# Mutating a minibinder against ThiS

The target was the thiamine biosynthesis protein ThiS from Gammaproteobacteria.

Target sequence: MKLWFNGEVIEMVDAVSLEQLITYYQLVPHTIAVALNQQIIPRSVWSQQPLNDGDHIDVFQAIAGG

Starting binder sequence: QNFFYQFFKKEQAKDLKKFMIIMQKLKKNRGKITSKKIKKLGKQFYNLLKKAIELLAEGDEENEEELEEIFEELKEIAEELKEFLKKLEKQ

Predicted structure:
């Protein structure tokens, strides 16, 4: 399965949920917002949100420091 | 009803992408920012953006009014920061 993750193509196994992707990349859930195909998906839905071939996922995170 | 909700969520995602770019440019140019006004605006922008991200991730519909206010303020600050960053990169 091919996905667009923050503008780059990645390959994942089939039948992956949004939560599984977030865990795979070791992202800290309470620090991010996630958009699937330009629609924000709340944290409570991530485990129930399946990913499909060609999906676009954007992760938004405010990083302290600068 | 669902139509308008989805429209606002798509607009918010578009705006977040733009705000992320501004944050990255501010971080990249931190050592060159000497203006007290711009440092203050940058801190405001960061704090508002952090709050927006937290509220969006929660997904509670009662947060939508606060999110709209935060996004409007972010857009105003973003215009000023973009103008500053454009001038700074010209040097």
């Amino acid at each position: 399965m091919k996905l667009w993750f923050n503008g780059e193509v990645i390959e994942m196994v089939d039948a992956v949920s949004l939560e599984q992707l977030i865990t795979y990349y070791q992202l800290v859930p309470h620090t991010i917002a996630v958009a699937l195909n330009q629609q924000i998906i709340p944290r409570s839905v991530w485990s129930q949100q399946p990913l499909n071939d060609g999906d676009h996922i954007d992760v938004f995170q405010a990083i302290a420091g600068g | 009803q669902n139509f308008f909700y989805q429209f606002f969520k798509k607009e918010q995602a578009k705006d977040l992408k733009k705000f992320m770019i501004i944050m990255q440019k501010l971080k990249k140019n931190r050592g060159k920012i000497t203006s007290k006004k711009i440092k203050k605006l940058g801190k405001q922008f960061y704090n508002l953006l952090k709050k927006a991200i937290e509220l969006l991730a929660e997904g509670d519909e009662e947060n939508e009014e606060e999110l709209e206010e935060i996004f409007e303020e972010l857009k105003e600050i973003a215009e000023e920061l973009k103008e500053f960053l454009k001038k700074l990169e010209k040097q």

All structures and outcomes here were computed rather than measured, so any statement about binding is a prediction.

## 1. K10R

Binder K10, in helix 1, only grazed target Q38. With arginine there, the mutant scored level with the starting design, which remained the working design. R10 brushed target Q38 and Q39, while binder R30 lost hold of target G66 and binder A57 stopped resting against target R43. Trading one long cation for another at the rim apparently mattered little.

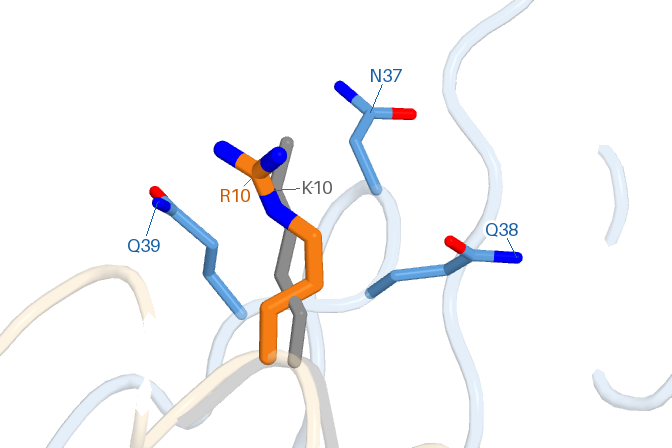
K10R beside target N37, Q38 and Q39, with the old side chain in gray, the new one in orange and target residues in blue. Throughout, dashed lines are the polar contacts of just the one model drawn; some don't hold up in repeat predictions, and the text doesn't count them.

## 2. L56F

Binder L56, in helix 2, lay against target I40 and was changed to phenylalanine. The calculation strongly disfavored this mutant and could not place it reliably on the target. Both side chains are hydrophobic, so the likely problem was shape: a rigid ring may not fit where leucine met I40.

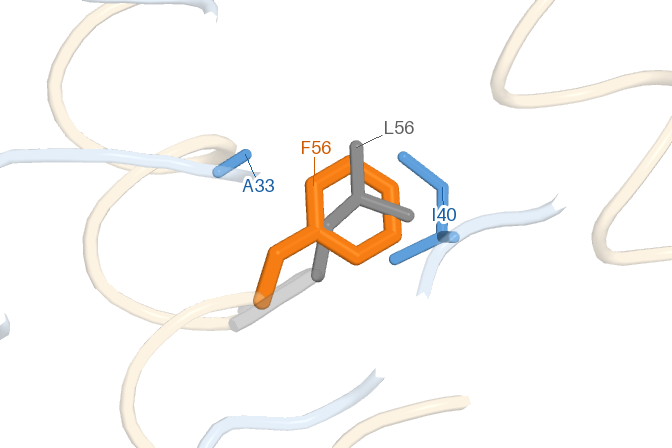
L56F with target A33 and I40.

## 3. K27H

In helix 1, binder K27 made glancing contact with target I63 and G65. Its histidine mutant scored below the working design. H27 kept those light contacts and binder M20 reached target Q61, but binder R30 lost its hydrogen bond and packing with target G66. Because K10R had shed the same R30 contacts at no cost, they offered a poor explanation. Lysine's reach or charge may have suited the target's C-terminal tail better.

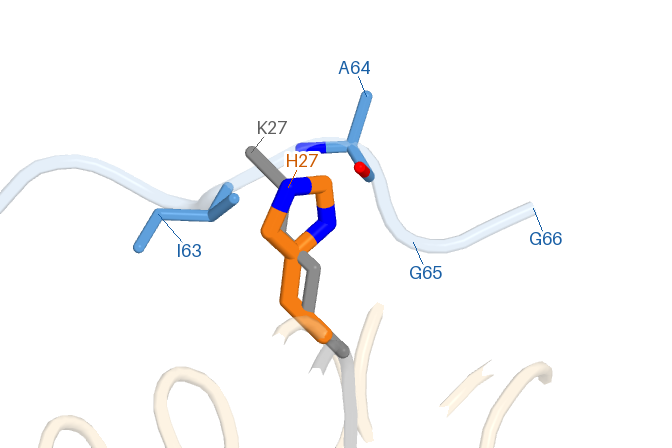
K27H with target I63, A64, G65 and G66.

## 4. K17E

Binder K17, in helix 1, leaned on target D58 and F60 and formed a salt bridge with D58. Reversing its charge with glutamate put the mutant far below the working design. No dependable binding arrangement emerged. The mutation probably replaced attraction to D58 with repulsion between carboxylates.

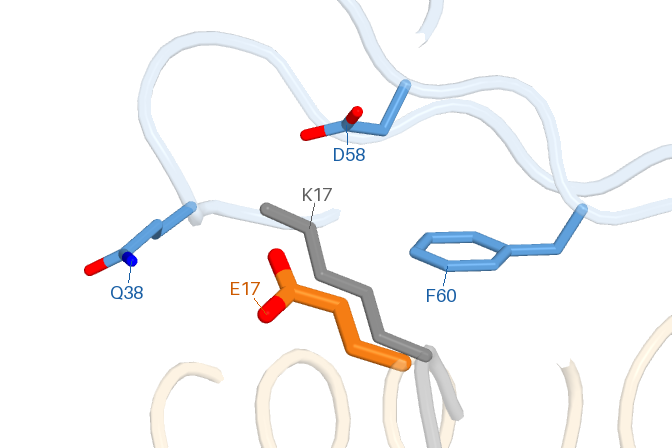
K17E with target Q38, D58 and F60.

## 5. K10D, L56I and A57M

Binder K10 had skimmed target Q38, and L56 had rested on target I40. Binder A57, in helix 2, sat against target R43, with a hydrogen bond joining their backbones. The combined mutant was heavily disfavored by the calculation, and its position on the target was uncertain. Methionine may have crowded that close backbone approach, or isoleucine's branching may have spoiled the fit with I40. Neither could be separated from the charge reversal at position 10.

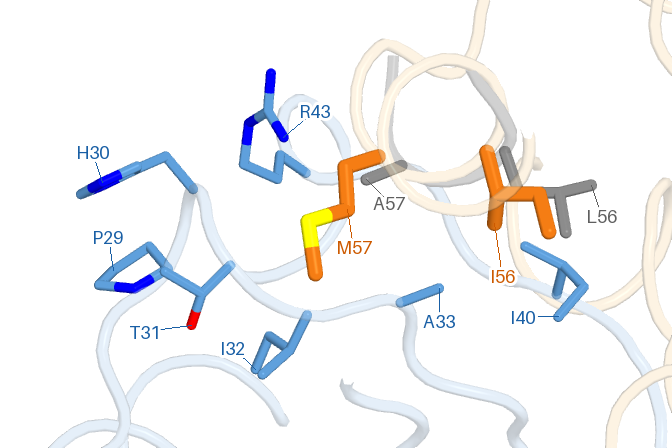
A57M and L56I, laid onto the earlier design's pose, with target P29, H30, T31, I32, A33, I40 and R43.

## 6. K17L, Y46F and L56A

These mutations replaced binder K17, the partner of target D58 and F60; binder Y46, which lay in helix 2 along target A62, I63 and A64; and binder L56, next to target I40. The mutant scored far below the working design, with no trustworthy model of the complex. It lacked a positive charge, a hydroxyl and most of a hydrophobic side chain all at once, so no single loss could be blamed.

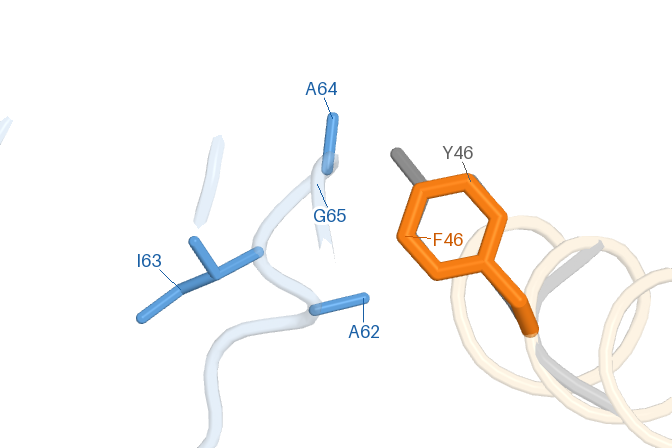
Y46F, laid onto the earlier design's pose, with target A62, I63, A64 and G65.

## 7. K9L

Binder K9, in the loop before helix 1, lightly touched target Q38, Q39 and I40. The calculation was indifferent to leucine here, and the starting sequence stayed the working design. L9 settled against target I40, while binder R30 again let go of target G66. The added hydrophobic contact was perhaps too peripheral to help, or was offset by that loss.

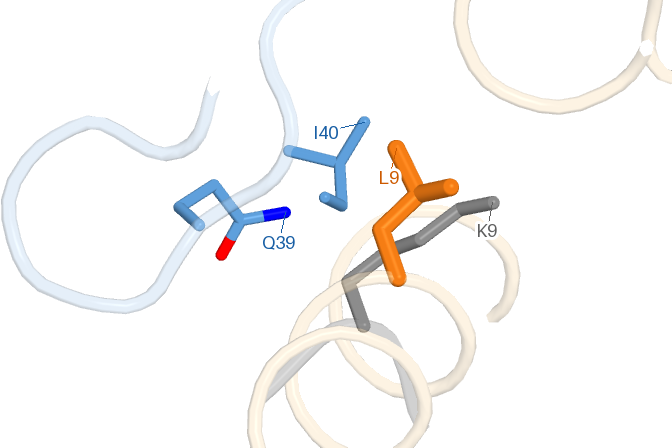
K9L with target Q39 and I40.

## 8. K9T, M23N and E73K

Of these binder residues, only K9 had met the target, loosely, at Q38, Q39 and I40. M23 in helix 1 and E73 in helix 3 had no lasting contact. The calculation favored the mutant, and it became the working design with all three mutations.

N23 lay against target I63 and hydrogen-bonded to its backbone. T9 grazed target Q38 and Q39, and K73 stayed clear of the interface. Binder K27, R30 and L49 gained packing with target I63, G65 and A62 respectively, while binder K50 lost target A62 and binder A57 lost its packing with target R43. An amide can satisfy exposed backbone groups as methionine cannot, which made N23 a plausible contributor, but it was never tested alone.

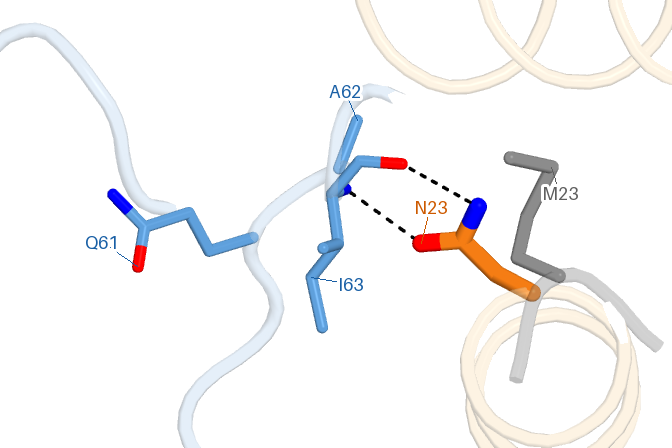
M23N with target Q61, A62 and I63.

## 9. K17L

Binder K17 still contacted target F60 and paired with target D58. Leucine, now introduced by itself, scored below the working design. L17 kept the contact with F60 but gave up D58. Elsewhere, binder F4 gained target Q39 and binder R30 lost its packing with target G65. Together with K17E, this suggested that charge mattered here: removing it was costly, and reversing it had been much more so.

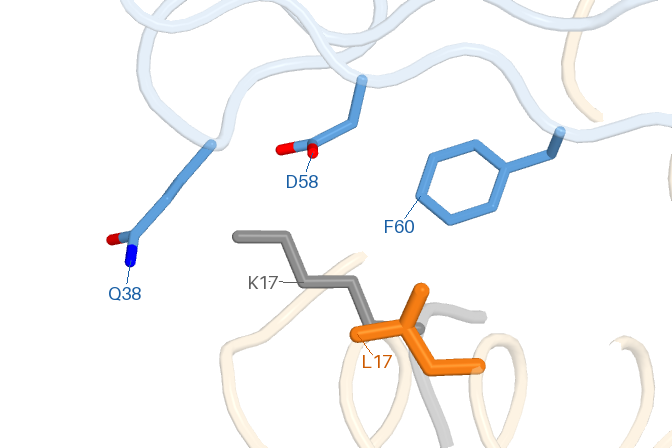
K17L with target Q38, D58 and F60.

## 10. M20V

From helix 1, binder M20 reached target F60 and Q61. The valine mutant scored above the working design and replaced it. V20 touched only F60, and binder K10 now pressed against target Q38. A compact hydrophobic side chain may have covered the aromatic ring adequately, with less flexibility to surrender on binding than methionine.

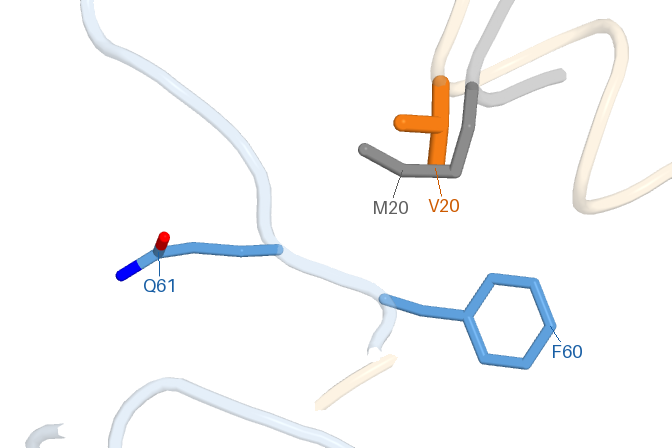
M20V with target F60 and Q61.

## 11. Y46E

Glutamate replaced binder Y46, whose side chain ran along target A62, I63 and A64. This mutant was disfavored by the calculation. E46 made no persistent target contact, and the neighboring interface loosened: binder N23 and R30 lost their hydrogen bonds to the backbone of target I63 and G66. Binder K27 slid from target I63 to A64, and binder A13 gained target Q38. A carboxylate was probably a poor substitute for a broad ring against this nonpolar stretch.

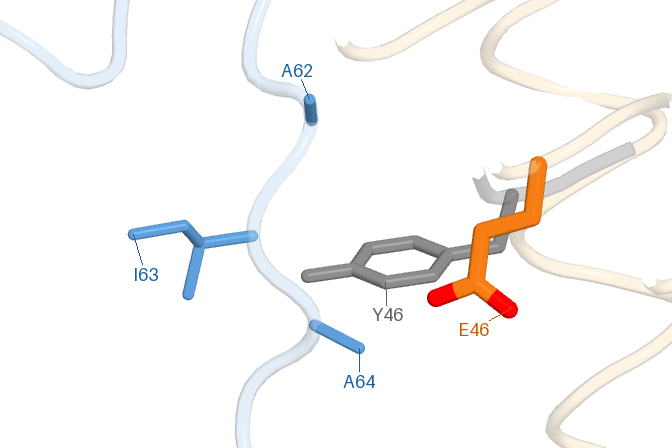
Y46E with target A62, I63 and A64.

## 12. Q24R

Binder Q24, in helix 1, just reached target I63. Arginine at this position was favored by the calculation and was carried into the working design. R24 made fuller contact with I63, plausibly through the nonpolar part of its longer side chain, and no salt bridge appeared. Binder N2 gained target V45, and binder L26 took up contact with target G66 as binder R30 released it.

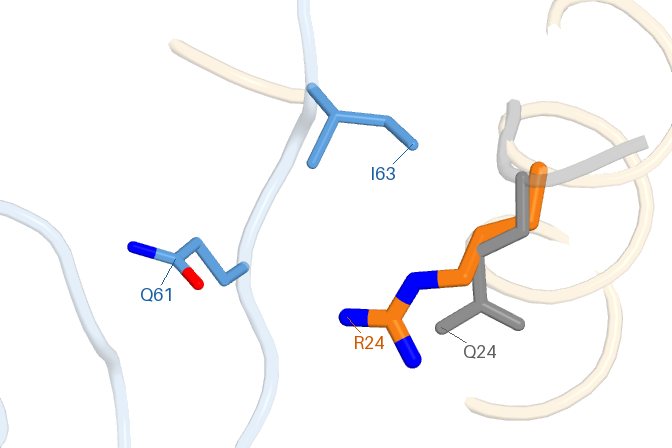
Q24R with target Q61 and I63.

## 13. F4Y

In the binder's N-terminal loop, F4 nestled against target Q39 and P42. Adding a hydroxyl to make tyrosine left the mutant scoring below the working design. Y4 lost those contacts and merely brushed target I40. Binder N2 left target V45 and binder K17 no longer packed against target D58, though binder A57 regained packing with target R43. The hydroxyl may have been hard to accommodate, displacing the ring from the proline.

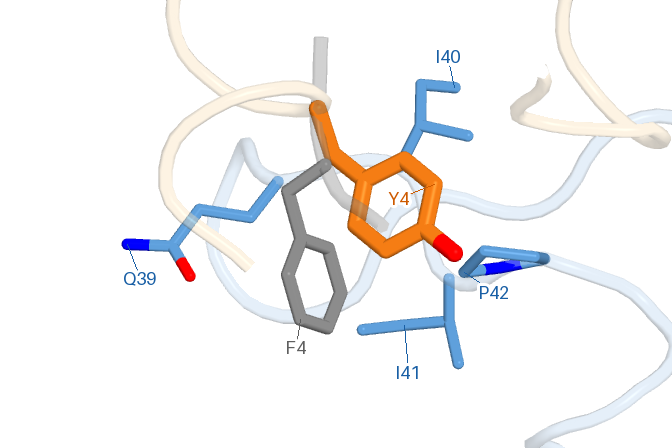
F4Y with target Q39, I40, I41 and P42.

## 14. L49Y

Binder L49, in helix 2, sat against target A62 and was enlarged to tyrosine. The calculation disfavored the mutant by a wide margin. The binder shifted on the target, leaving Y49 in faint contact with target F60 and Q61. Binder Y46 took a hydrogen bond to the target I63 backbone and binder K50 reached target A62, but N23 lost its own bond to I63, and binder N2 and F4 lost target V45 and Q39. The ring was probably too large for the space beside A62.

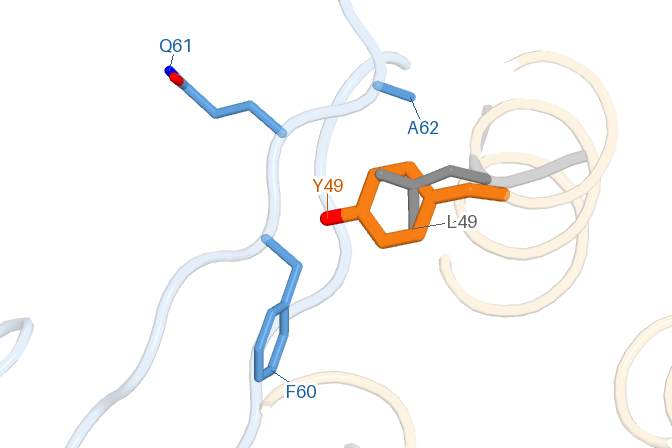
L49Y with target F60, Q61 and A62.

## 15. Y46R

Binder Y46, still covering target A62, I63 and A64, was changed to arginine. The mutant scored below the working design. R46 found no stable partner on the target, and binder N23 again lost its hydrogen bond to target I63. Binder N2 and L26 lost target V45 and G66, while binder K50 and L56 gained target A62 and A33. Since both charges had now fared poorly here, the missing aromatic surface was the likeliest cause.

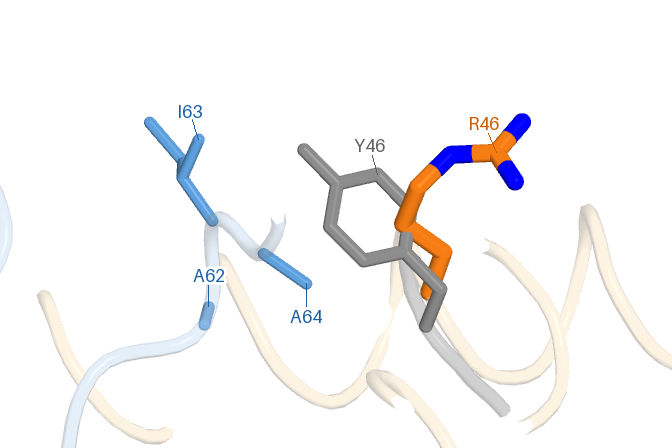
Y46R with target A62, I63 and A64.

## 16. E58F

Binder E58, in helix 2, had only marginal contact with target P42. Phenylalanine in its place was disfavored by the calculation. F58 did not engage the target, binder N2 lost target V45, and binder K17 lost its packing with target D58 and F60. The mutation likely left a hydrophobic ring exposed, though the local contacts did not explain those distant losses.

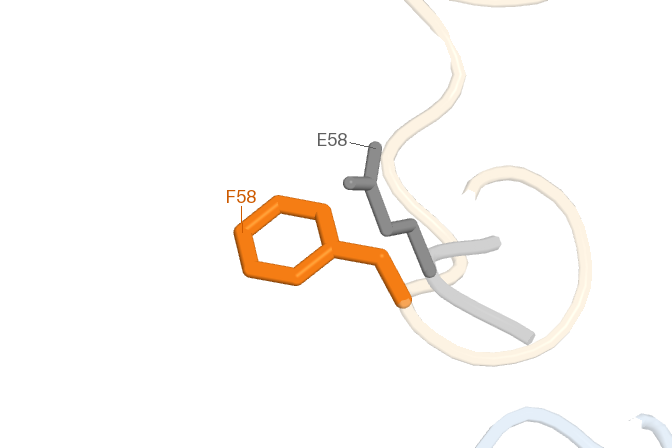
E58F, with no target residue close enough to be drawn.

## 17. A57D

Binder A57 rested on target A33 and shared a backbone hydrogen bond with target R43. The aspartate mutant scored below the working design. Yet D57 kept that bond, packed against R43, formed a salt bridge with it and hydrogen-bonded to the backbone of target H30. It gave up A33, and binder N2, F4 and K27 lost target V45, Q39 and G65 respectively. Those losses, along with the cost of stripping water from a carboxylate, may have outweighed the new polar contacts.

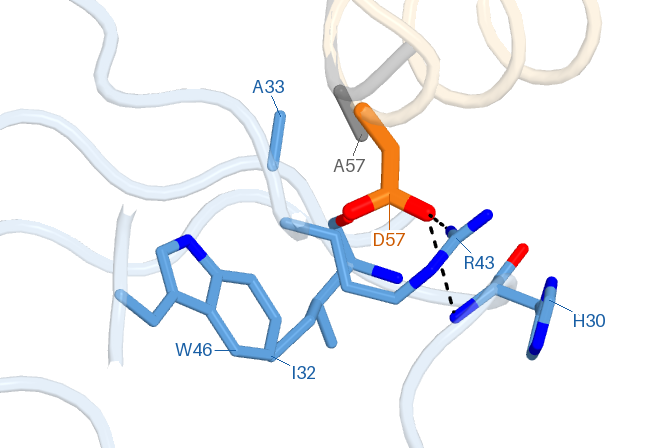
A57D with target H30, I32, A33, R43 and W46.

## The resulting design

The best design was the working design from mutant 12, carrying K9T, M20V, M23N, Q24R and E73K. It scored far above the starting design, and its interface was predicted with confidence.

Final binder sequence: QNFFYQFFTKEQAKDLKKFVIINRKLKKNRGKITSKKIKKLGKQFYNLLKKAIELLAEGDEENEEELEEIFEKLKEIAEELKEFLKKLEKQ

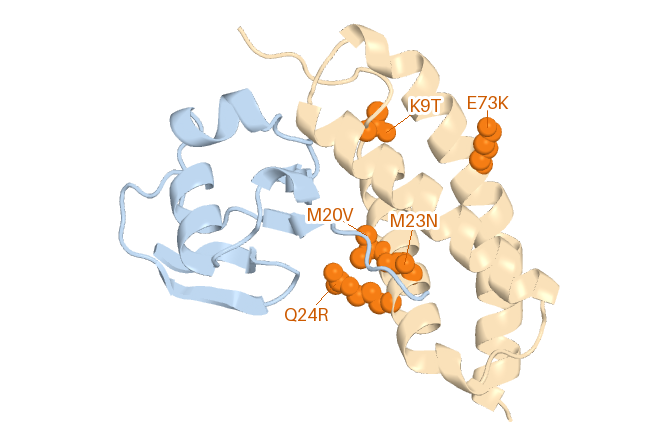
The final complex, with the target in pale blue, the binder in pale orange and side chains that differ from the start as orange spheres.

## What the predictions favor against ThiS

The predictions favored hydrophobic cover for target F60, supplied by binder L16, V20 and I53, with valine preferred to methionine at 20. I53 also spanned target I32, A33, Q61 and A62, although neither it nor L16 was mutated. Next to this patch, target D58 was best served by a positive side chain at binder position 17.

Along the target's tail, from A62 to G66, the preferred binder had an aromatic ring at 46, leucine at 49 and long cationic side chains at 24 and 27. Asparagine at 23 hydrogen-bonded to the target I63 backbone, but its benefit was not isolated. The bond from binder R30 to target G66 appeared dispensable.

Around target Q39 to R43, the predictions favored binder F4 against P42, L56 against I40 and a small A57 where the backbones met. Binder positions 9 and 10 tolerated the single mutations tried.

The changes to avoid were aromatic bulk at binder positions 49 and 56, loss or reversal of the charge at 17, and charged residues at 46. Tyrosine at 4, histidine at 27 and phenylalanine at 58 were also disfavored, as was aspartate at 57 despite its new salt bridge.